The target is a DUF59 domain-containing protein from Chloroflexota.

Target sequence: MDRDQLQKDVIKRLQSVIDPETGVDIVRMRLIQDITIDDEGNICYVFKPSSPLCPIAVPLALSIMRAISEVPGIMRQKIEVKEYSQAEALTELLQNLFKI

Starting binder: SRELFDRLFRIMRGVVPEEDKEEMDKLYEKFKDLPVEEAIDRIAKDYLRHALRTYLGGREDLFPDYLNQ

Modelled complex:
Amino acid sequence: MDRDQLQKDVIKRLQSVIDPETGVDIVRMRLIQDITIDDEGNICYVFKPSSPLCPIAVPLALSIMRAISEVPGIMRQKIEVKEYSQAEALTELLQNLFKI
Amino acid sequence: SRELFDRLFRIMRGVVPEEDKEEMDKLYEKFKDLPVEEAIDRIAKDYLRHALRTYLGGREDLFPDYLNQ
């Protein structure tokens, strides 16, 4: 697996995710940080909403997760939410999404 | 699932100003029967329209195009 190409593919797909409040893609807004991908296609990353009280953080996180899941070669993902007033609750829910 | 939707919604409700929580509760009832991702998206969009309308005094011509569609 070419991890460098896979990371480029992930970043390209994330550029299609638009923050509905600003109309700007989330990569340009620097809302995604610390991307790591292993040889098995497991991706970890940080989602940092634009403010601690961002009213659209939840739907935006779901859009990000869907976009990453559609990238060929990505097998599993682990999102961590940071700098958000509900970071721990949202992180827990999103990381256990299919277990509920 | 209903439990997932309720938990995601409560997170959204928790970050809006107190004066807007009644509007959030109305949006919950309006969309609760849709699939979770669609319901969350619609609640967020309608809330943004509500908030902008409050600050712009009904000047909907000033909203971003996607909120007027």

Every structure and effect on binding described here comes from computation, not experiment.

Q: Would the V15W, D41V variant be a stronger or weaker predicted binder?

A: Weaker, it seems. Originally, V15 in binder helix 1 rests against target L53 and Y84, while D41 in helix 3 grazes target P59. The variant cannot be placed reliably. Tryptophan may be too bulky, but either replacement could be responsible.

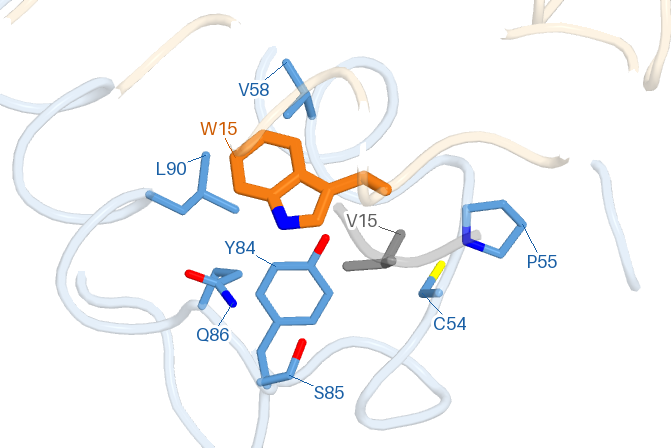
V15W near target P55, Y84 and Q86, with the old side chain gray, the new orange and target residues blue. In every panel, a dashed line is a polar contact in that particular model; only those that persist from model to model count as bonds in the text.

Q: Any predicted binding penalty from G14E with F63Y?

A: None; it's a large bonus. In helix 1, E14 reaches target Q86, a polar neighbor that glycine cannot hold. Glutamate also suits a helix better. Loop position 63 makes no lasting contact either way, though its contribution cannot be separated. Both replacements carry forward.

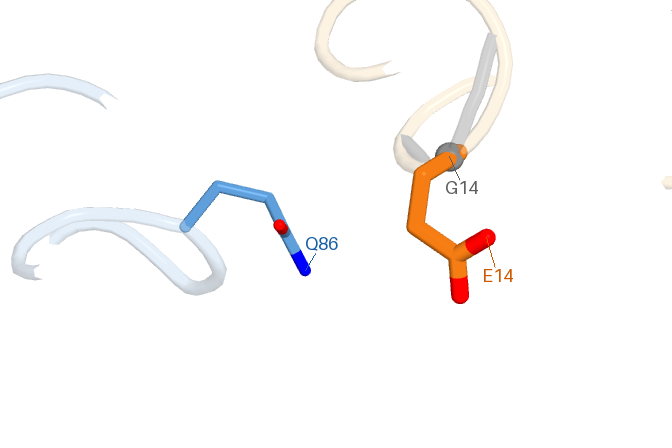
G14E beside target Q86.

Q: Does the E37Q, Y66K variant outperform the best design so far?

A: No, it is predicted to underperform badly. In helix 3, neutral Q37 still touches target L62 but loses the salt bridge to target R66. The binder's loop residue Y66 lies against target I18, P20 and G23 and hydrogen-bonds to that loop's backbone; lysine reaches only target T22. Both losses plausibly matter.

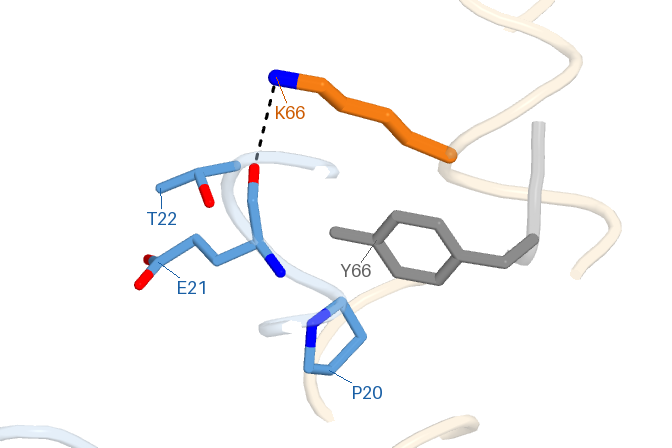
Y66K near target P20, E21 and T22, with the old binder overlaid on the new pose.

Q: Do L4N and Y66F make this a better or worse binder?

A: A much worse one, by prediction, with no dependable pose. Asparagine puts a polar group where helix 1 brushes hydrophobic target L97, and phenylalanine removes Y66's hydroxyl, a possible partner for the target backbone.

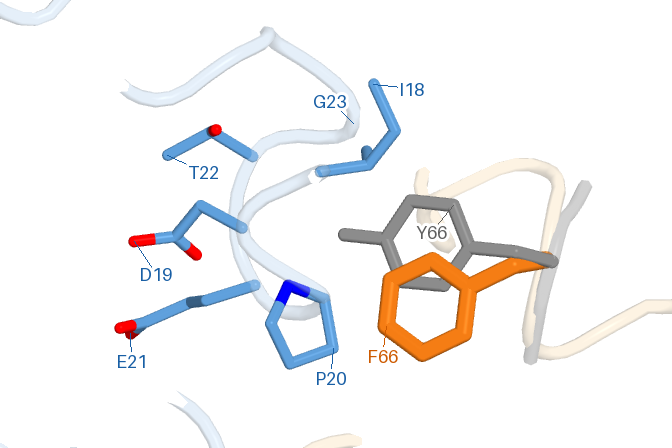
Y66F, overlaid on the earlier pose, beside target residues I18 through G23.

Q: Would R7S with V15Y give a stronger or weaker candidate?

A: Much weaker, the model suggests, and its placement is uncertain. Serine lacks the long arm that R7 in helix 1 lays against target L93. Tyrosine may crowd valine's spot beside target L53 and Y84.

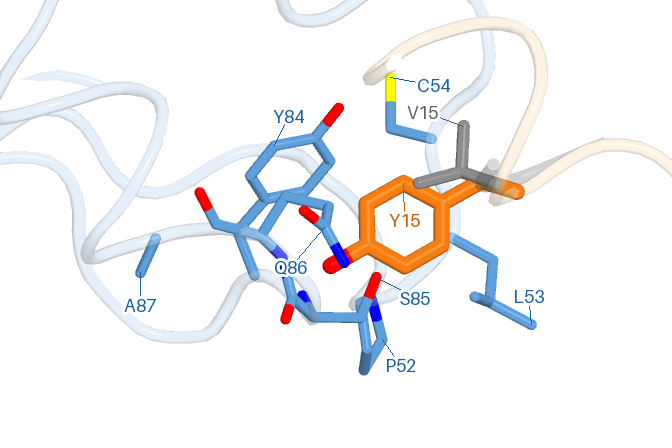
V15Y, overlaid on the earlier pose, near target L53, C54 and Y84.

Q: Is any binding penalty expected from M12V and Y66T?

A: Yes, a heavy one. M12 in helix 1 spans target V58 and P59, whereas shorter valine reaches only V58. T66 holds just P20 of the target loop. Binder K45 gains contact with P20, but binder L48 loses it and I40 leaves target L62. The smaller side chains probably cover too little surface.

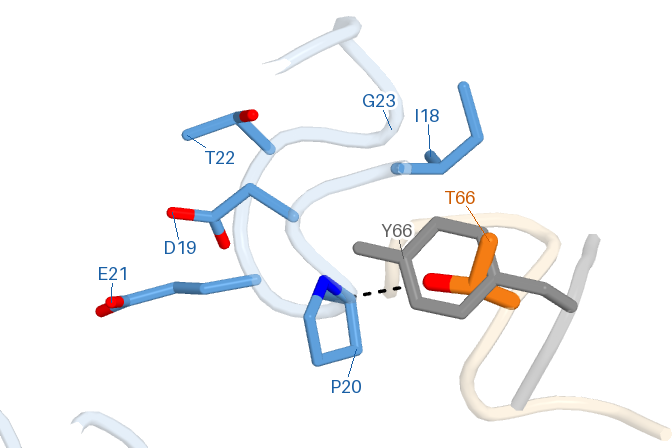
Y66T beside target residues I18 through G23.

Q: Does the L8F, E37I variant beat the best design so far at predicted binding?

A: No, it falls far behind, and no trustworthy pose emerges. Phenylalanine may fit poorly where L8 in helix 1 meets target V58, and isoleucine cannot form a salt bridge with target R66.

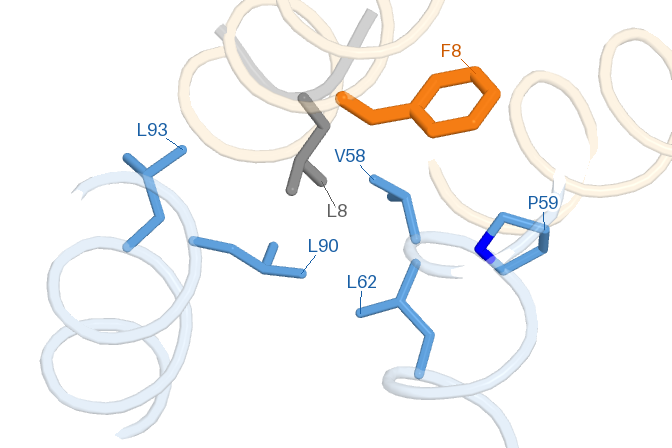
L8F, overlaid on the earlier pose, near target V58, L62 and L93.

Q: How would you judge L8Q with D41Q, for better or worse?

A: Predicted binding is much worse, and the binder docks differently. Q8 trades target V58 for P55 and a hydrogen bond to E21. Q41 leaves target P59 and bonds to the L53 backbone. Losing a hydrophobic side chain at position 8 may undermine the original arrangement.

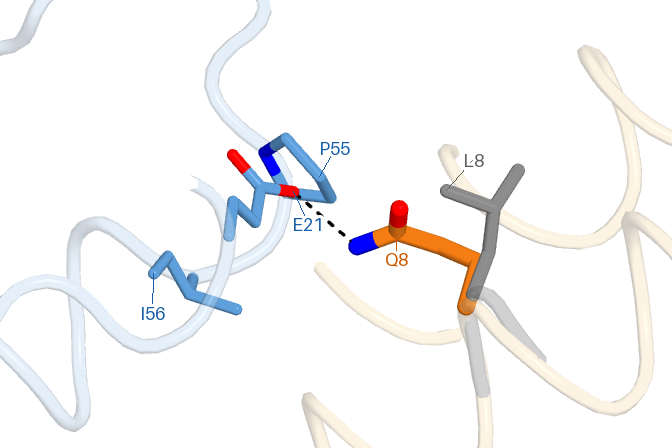
L8Q near target E21, P55 and I56, with the old binder overlaid on the new pose.

Q: Would the L52A variant be a stronger or weaker candidate?

A: Stronger, according to the prediction. Neither side chain at this helix 3 position holds the target, but binder P64 gains contact with target E21. The smaller residue may let the binder's loop settle closer. L52A carries forward.

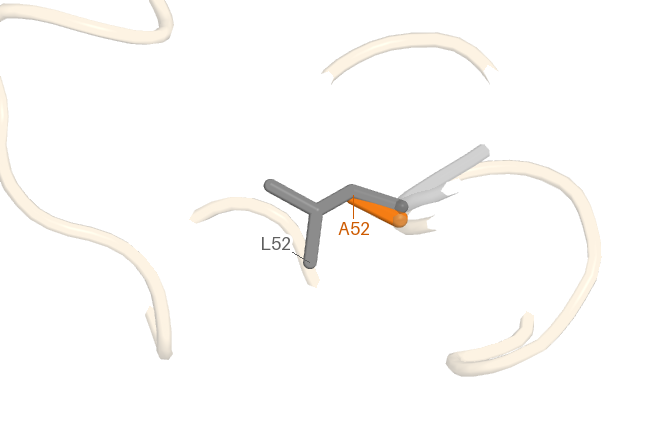
L52A, with no target residue close enough to draw.

Q: Any computed penalty from Y47E and Y66F?

A: Yes, a large one. Y47 in helix 3 sets its ring against target P55, a contact glutamate loses. F66 only skims target P20, without tyrosine's backbone hydrogen bonds. The pose shifts, bringing binder Y63 to P20 while P64 leaves target E21. Both tyrosines may help seat the binder.

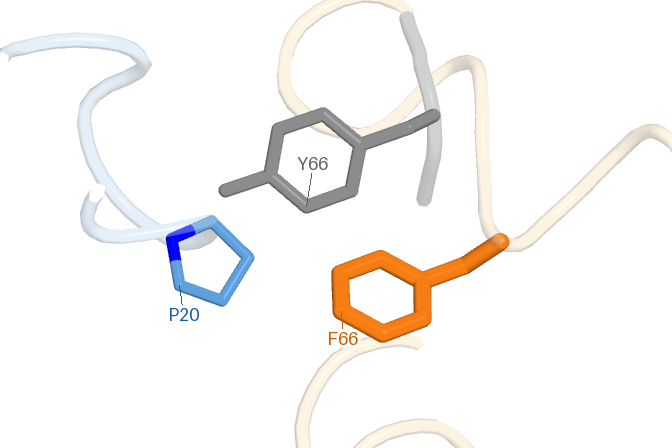
Y66F near target P20, with the old binder overlaid on the new pose.

Q: Does the P64K, Y66W variant outperform the best design so far?

A: No, it underperforms in the model. Lysine gives up the contacts of loop residue P64 with target E21, T22 and G23, perhaps because it lacks proline's rigidity. W66 still touches target P20 but loses the backbone hydrogen bonds. Binder A44 also leaves target I56.

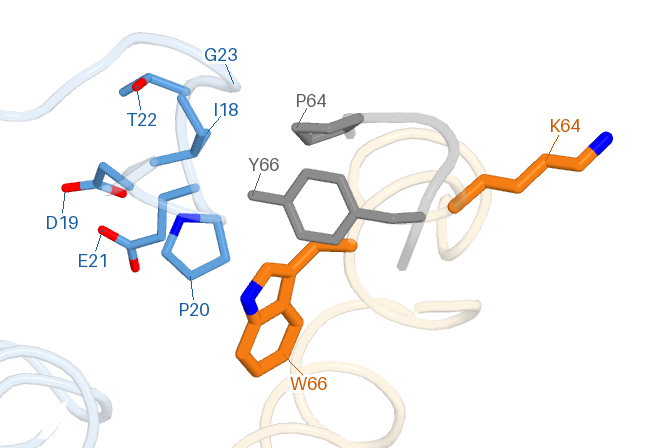
Y66W and P64K beside target residues I18 through G23.

Q: Do E19A and Y63F make a better or worse predicted binder?

A: A far worse one. Position 19, in helix 2, holds no target residue either way. As the pose shifts, position 63 moves from grazing target E21 to touching I18 and P20. Binder R7 pairs with target E92 and V15 gains contacts, but I11, E14 and E37 lose their links to target V58, Q86 and R66, respectively. Tyrosine may help maintain the earlier pose, though E19A could also matter.

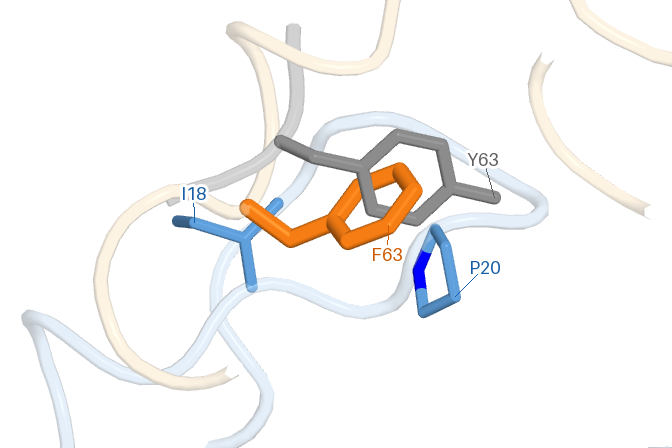
Y63F near target I18 and P20, with the old binder overlaid on the new pose.

Q: Would D41E alone give a stronger or weaker candidate?

A: Weaker, the prediction says. Aspartate only brushes target P59, while the longer glutamate forms a salt bridge with target R66. That attractive-looking contact does not explain the decline.

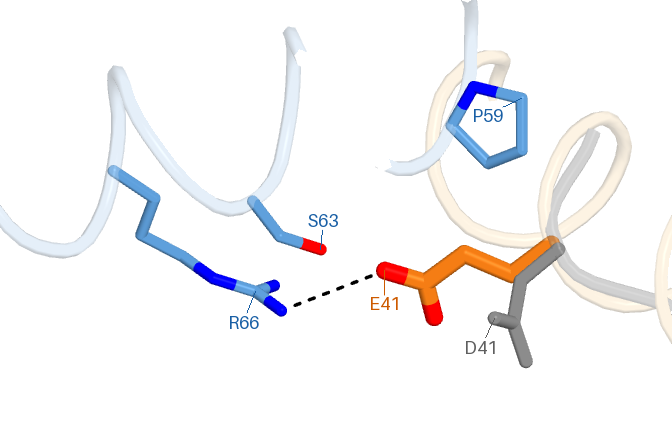
D41E near target P59, S63 and R66.

Q: Is a binding penalty predicted for E14Y with E37N?

A: Yes, a steep one. Y14 keeps the contact with target Q86, but short, neutral N37 loses the salt bridge and hardly reaches target L62 or R66. Binder I40 and A44 lose target V58 and I56, respectively, suggesting that helix 3 loosens.

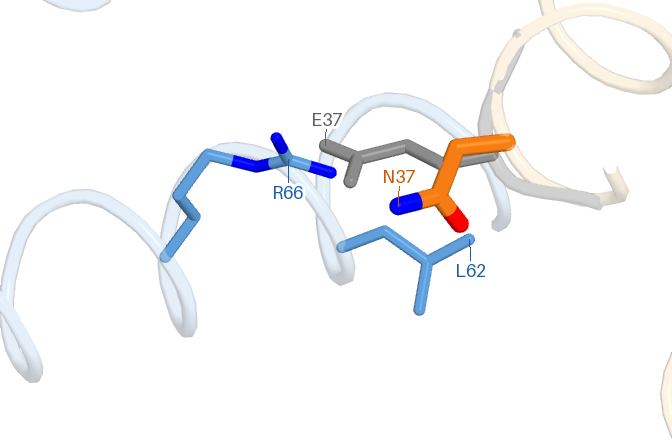
E37N near target L62 and R66.

Q: Does the V15S, Y66F variant surpass the best design so far?

A: No, its predicted binding is far poorer. S15 hydrogen-bonds to target Y84 and touches P55 but loses L53. F66 leaves the target loop for S63. In the shifted pose, binder R7 and D41 gain salt bridges, but E37 loses its own, I11 and E14 shed contacts, and K45 approaches the like-charged target R66. The new polar links apparently cannot compensate.

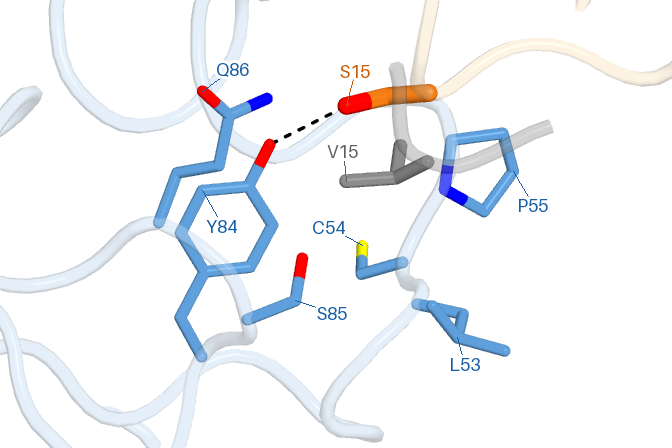
V15S near target L53, P55 and Y84.

Q: Would you expect R7S and Y66D to make a better or worse binder?

A: Worse, by computation. S7 still touches target L93, but D66 has no lasting partner and binder P64 loses target E21. Aspartate probably suits this acidic target loop poorly.

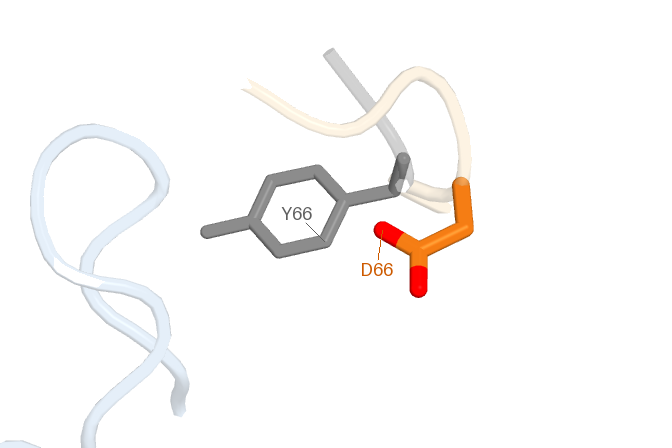
Y66D, with the old binder overlaid on the new pose and no target residue close enough to draw.

Q: Would the A51V, L62V variant be a stronger or weaker predicted binder?

A: Stronger, it seems. Binder positions 51, in helix 3, and 62, in the loop, make no sustained target contact before or after, so contacts leave the gain unexplained. Both replacements carry forward.

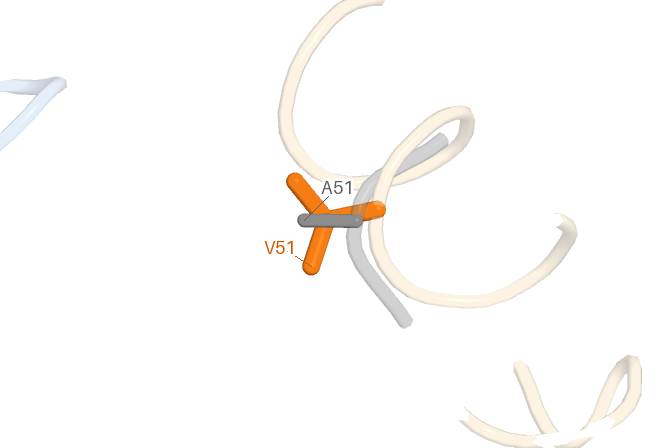
A51V, with no target residue close enough to draw.

Q: Any modelled penalty from E37K and A44L?

A: Yes, a severe one. K37 hydrogen-bonds to target S63 but loses the salt bridge to R66, whose charge it now shares. In helix 3, L44 touches target I56 and P59 as alanine does, yet its bulk may displace its neighbors. Although binder L8 gains target L62, binder I40, Y47 and L48 each lose a contact.

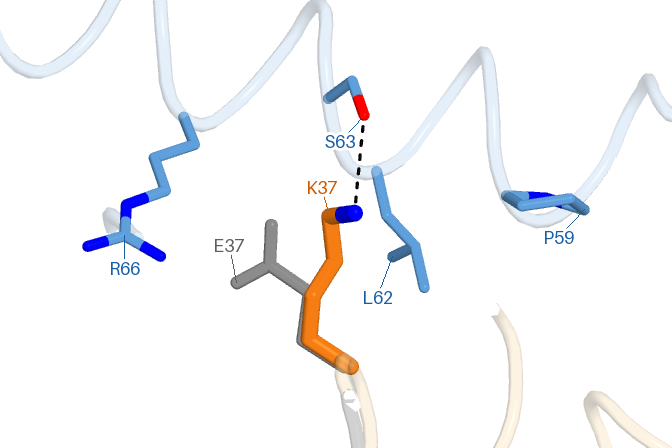
E37K near target L62, S63 and R66.

Q: Does the M12Q, A44S variant outperform the best design so far?

A: No, it is predicted to do much worse. Q12 keeps target V58 but loses P59, and S44 keeps target P59 but loses I56. Both put polar groups against a hydrophobic patch, a likely reason for the drop.

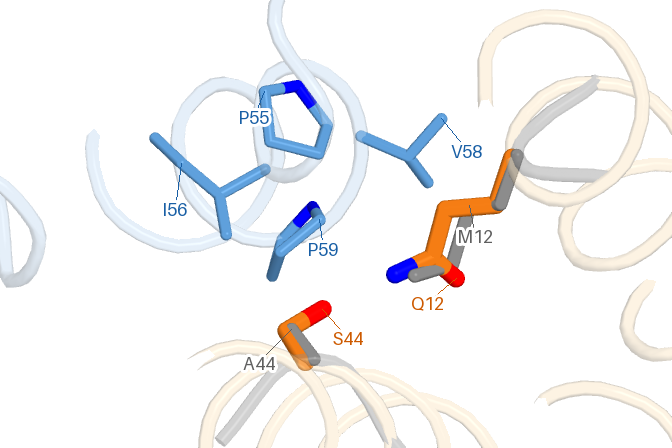
M12Q and A44S near target I56, V58 and P59.

The best design overall combines G14E, F63Y, A51V, L52A and L62V. It is predicted to bind far better than the starting design, with a confidently modelled interface.

Final binder: SRELFDRLFRIMREVVPEEDKEEMDKLYEKFKDLPVEEAIDRIAKDYLRHVARTYLGGREDVYPDYLNQ

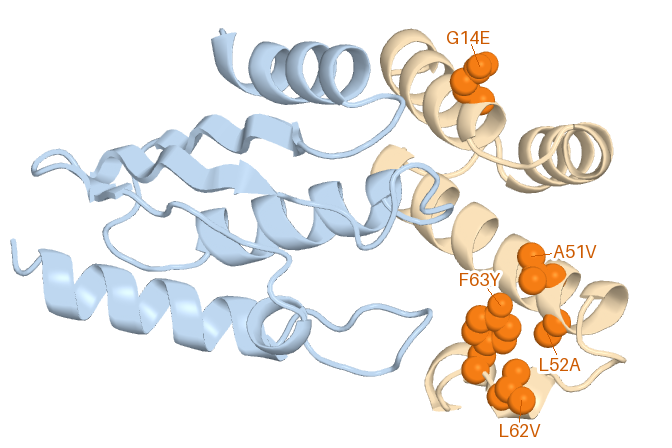
The final complex, with the target pale blue, the binder pale orange and side chains that differ from the start as orange spheres.

Most replacements come in pairs, so individual preferences are inferred. The predictions favor a hydrophobic binder face: L4, L8, I11 and M12 covering target V58, P59, L90, L93 and L97, and compact V15 beside target L53 and Y84. Helix 3 adds I40 against target V58, P59 and L62, small A44 against I56 and P59, and aromatic Y47 against P55.

Around this face, they favor binder E37 paired with target R66 and E14 beside target Q86. Binder L48, Y63, P64 and Y66 hold the target's I18 to G23 loop, with Y66 supplying both a ring and backbone hydrogen bonds. Outside the interface, they favor binder A52 and the V51, V62 pair.

The predictions argue against polar or oversized residues on the hydrophobic face, removing the negative charge at binder position 37, and replacing Y66. They also discourage lengthening binder D41 to glutamate, even though it adds a salt bridge.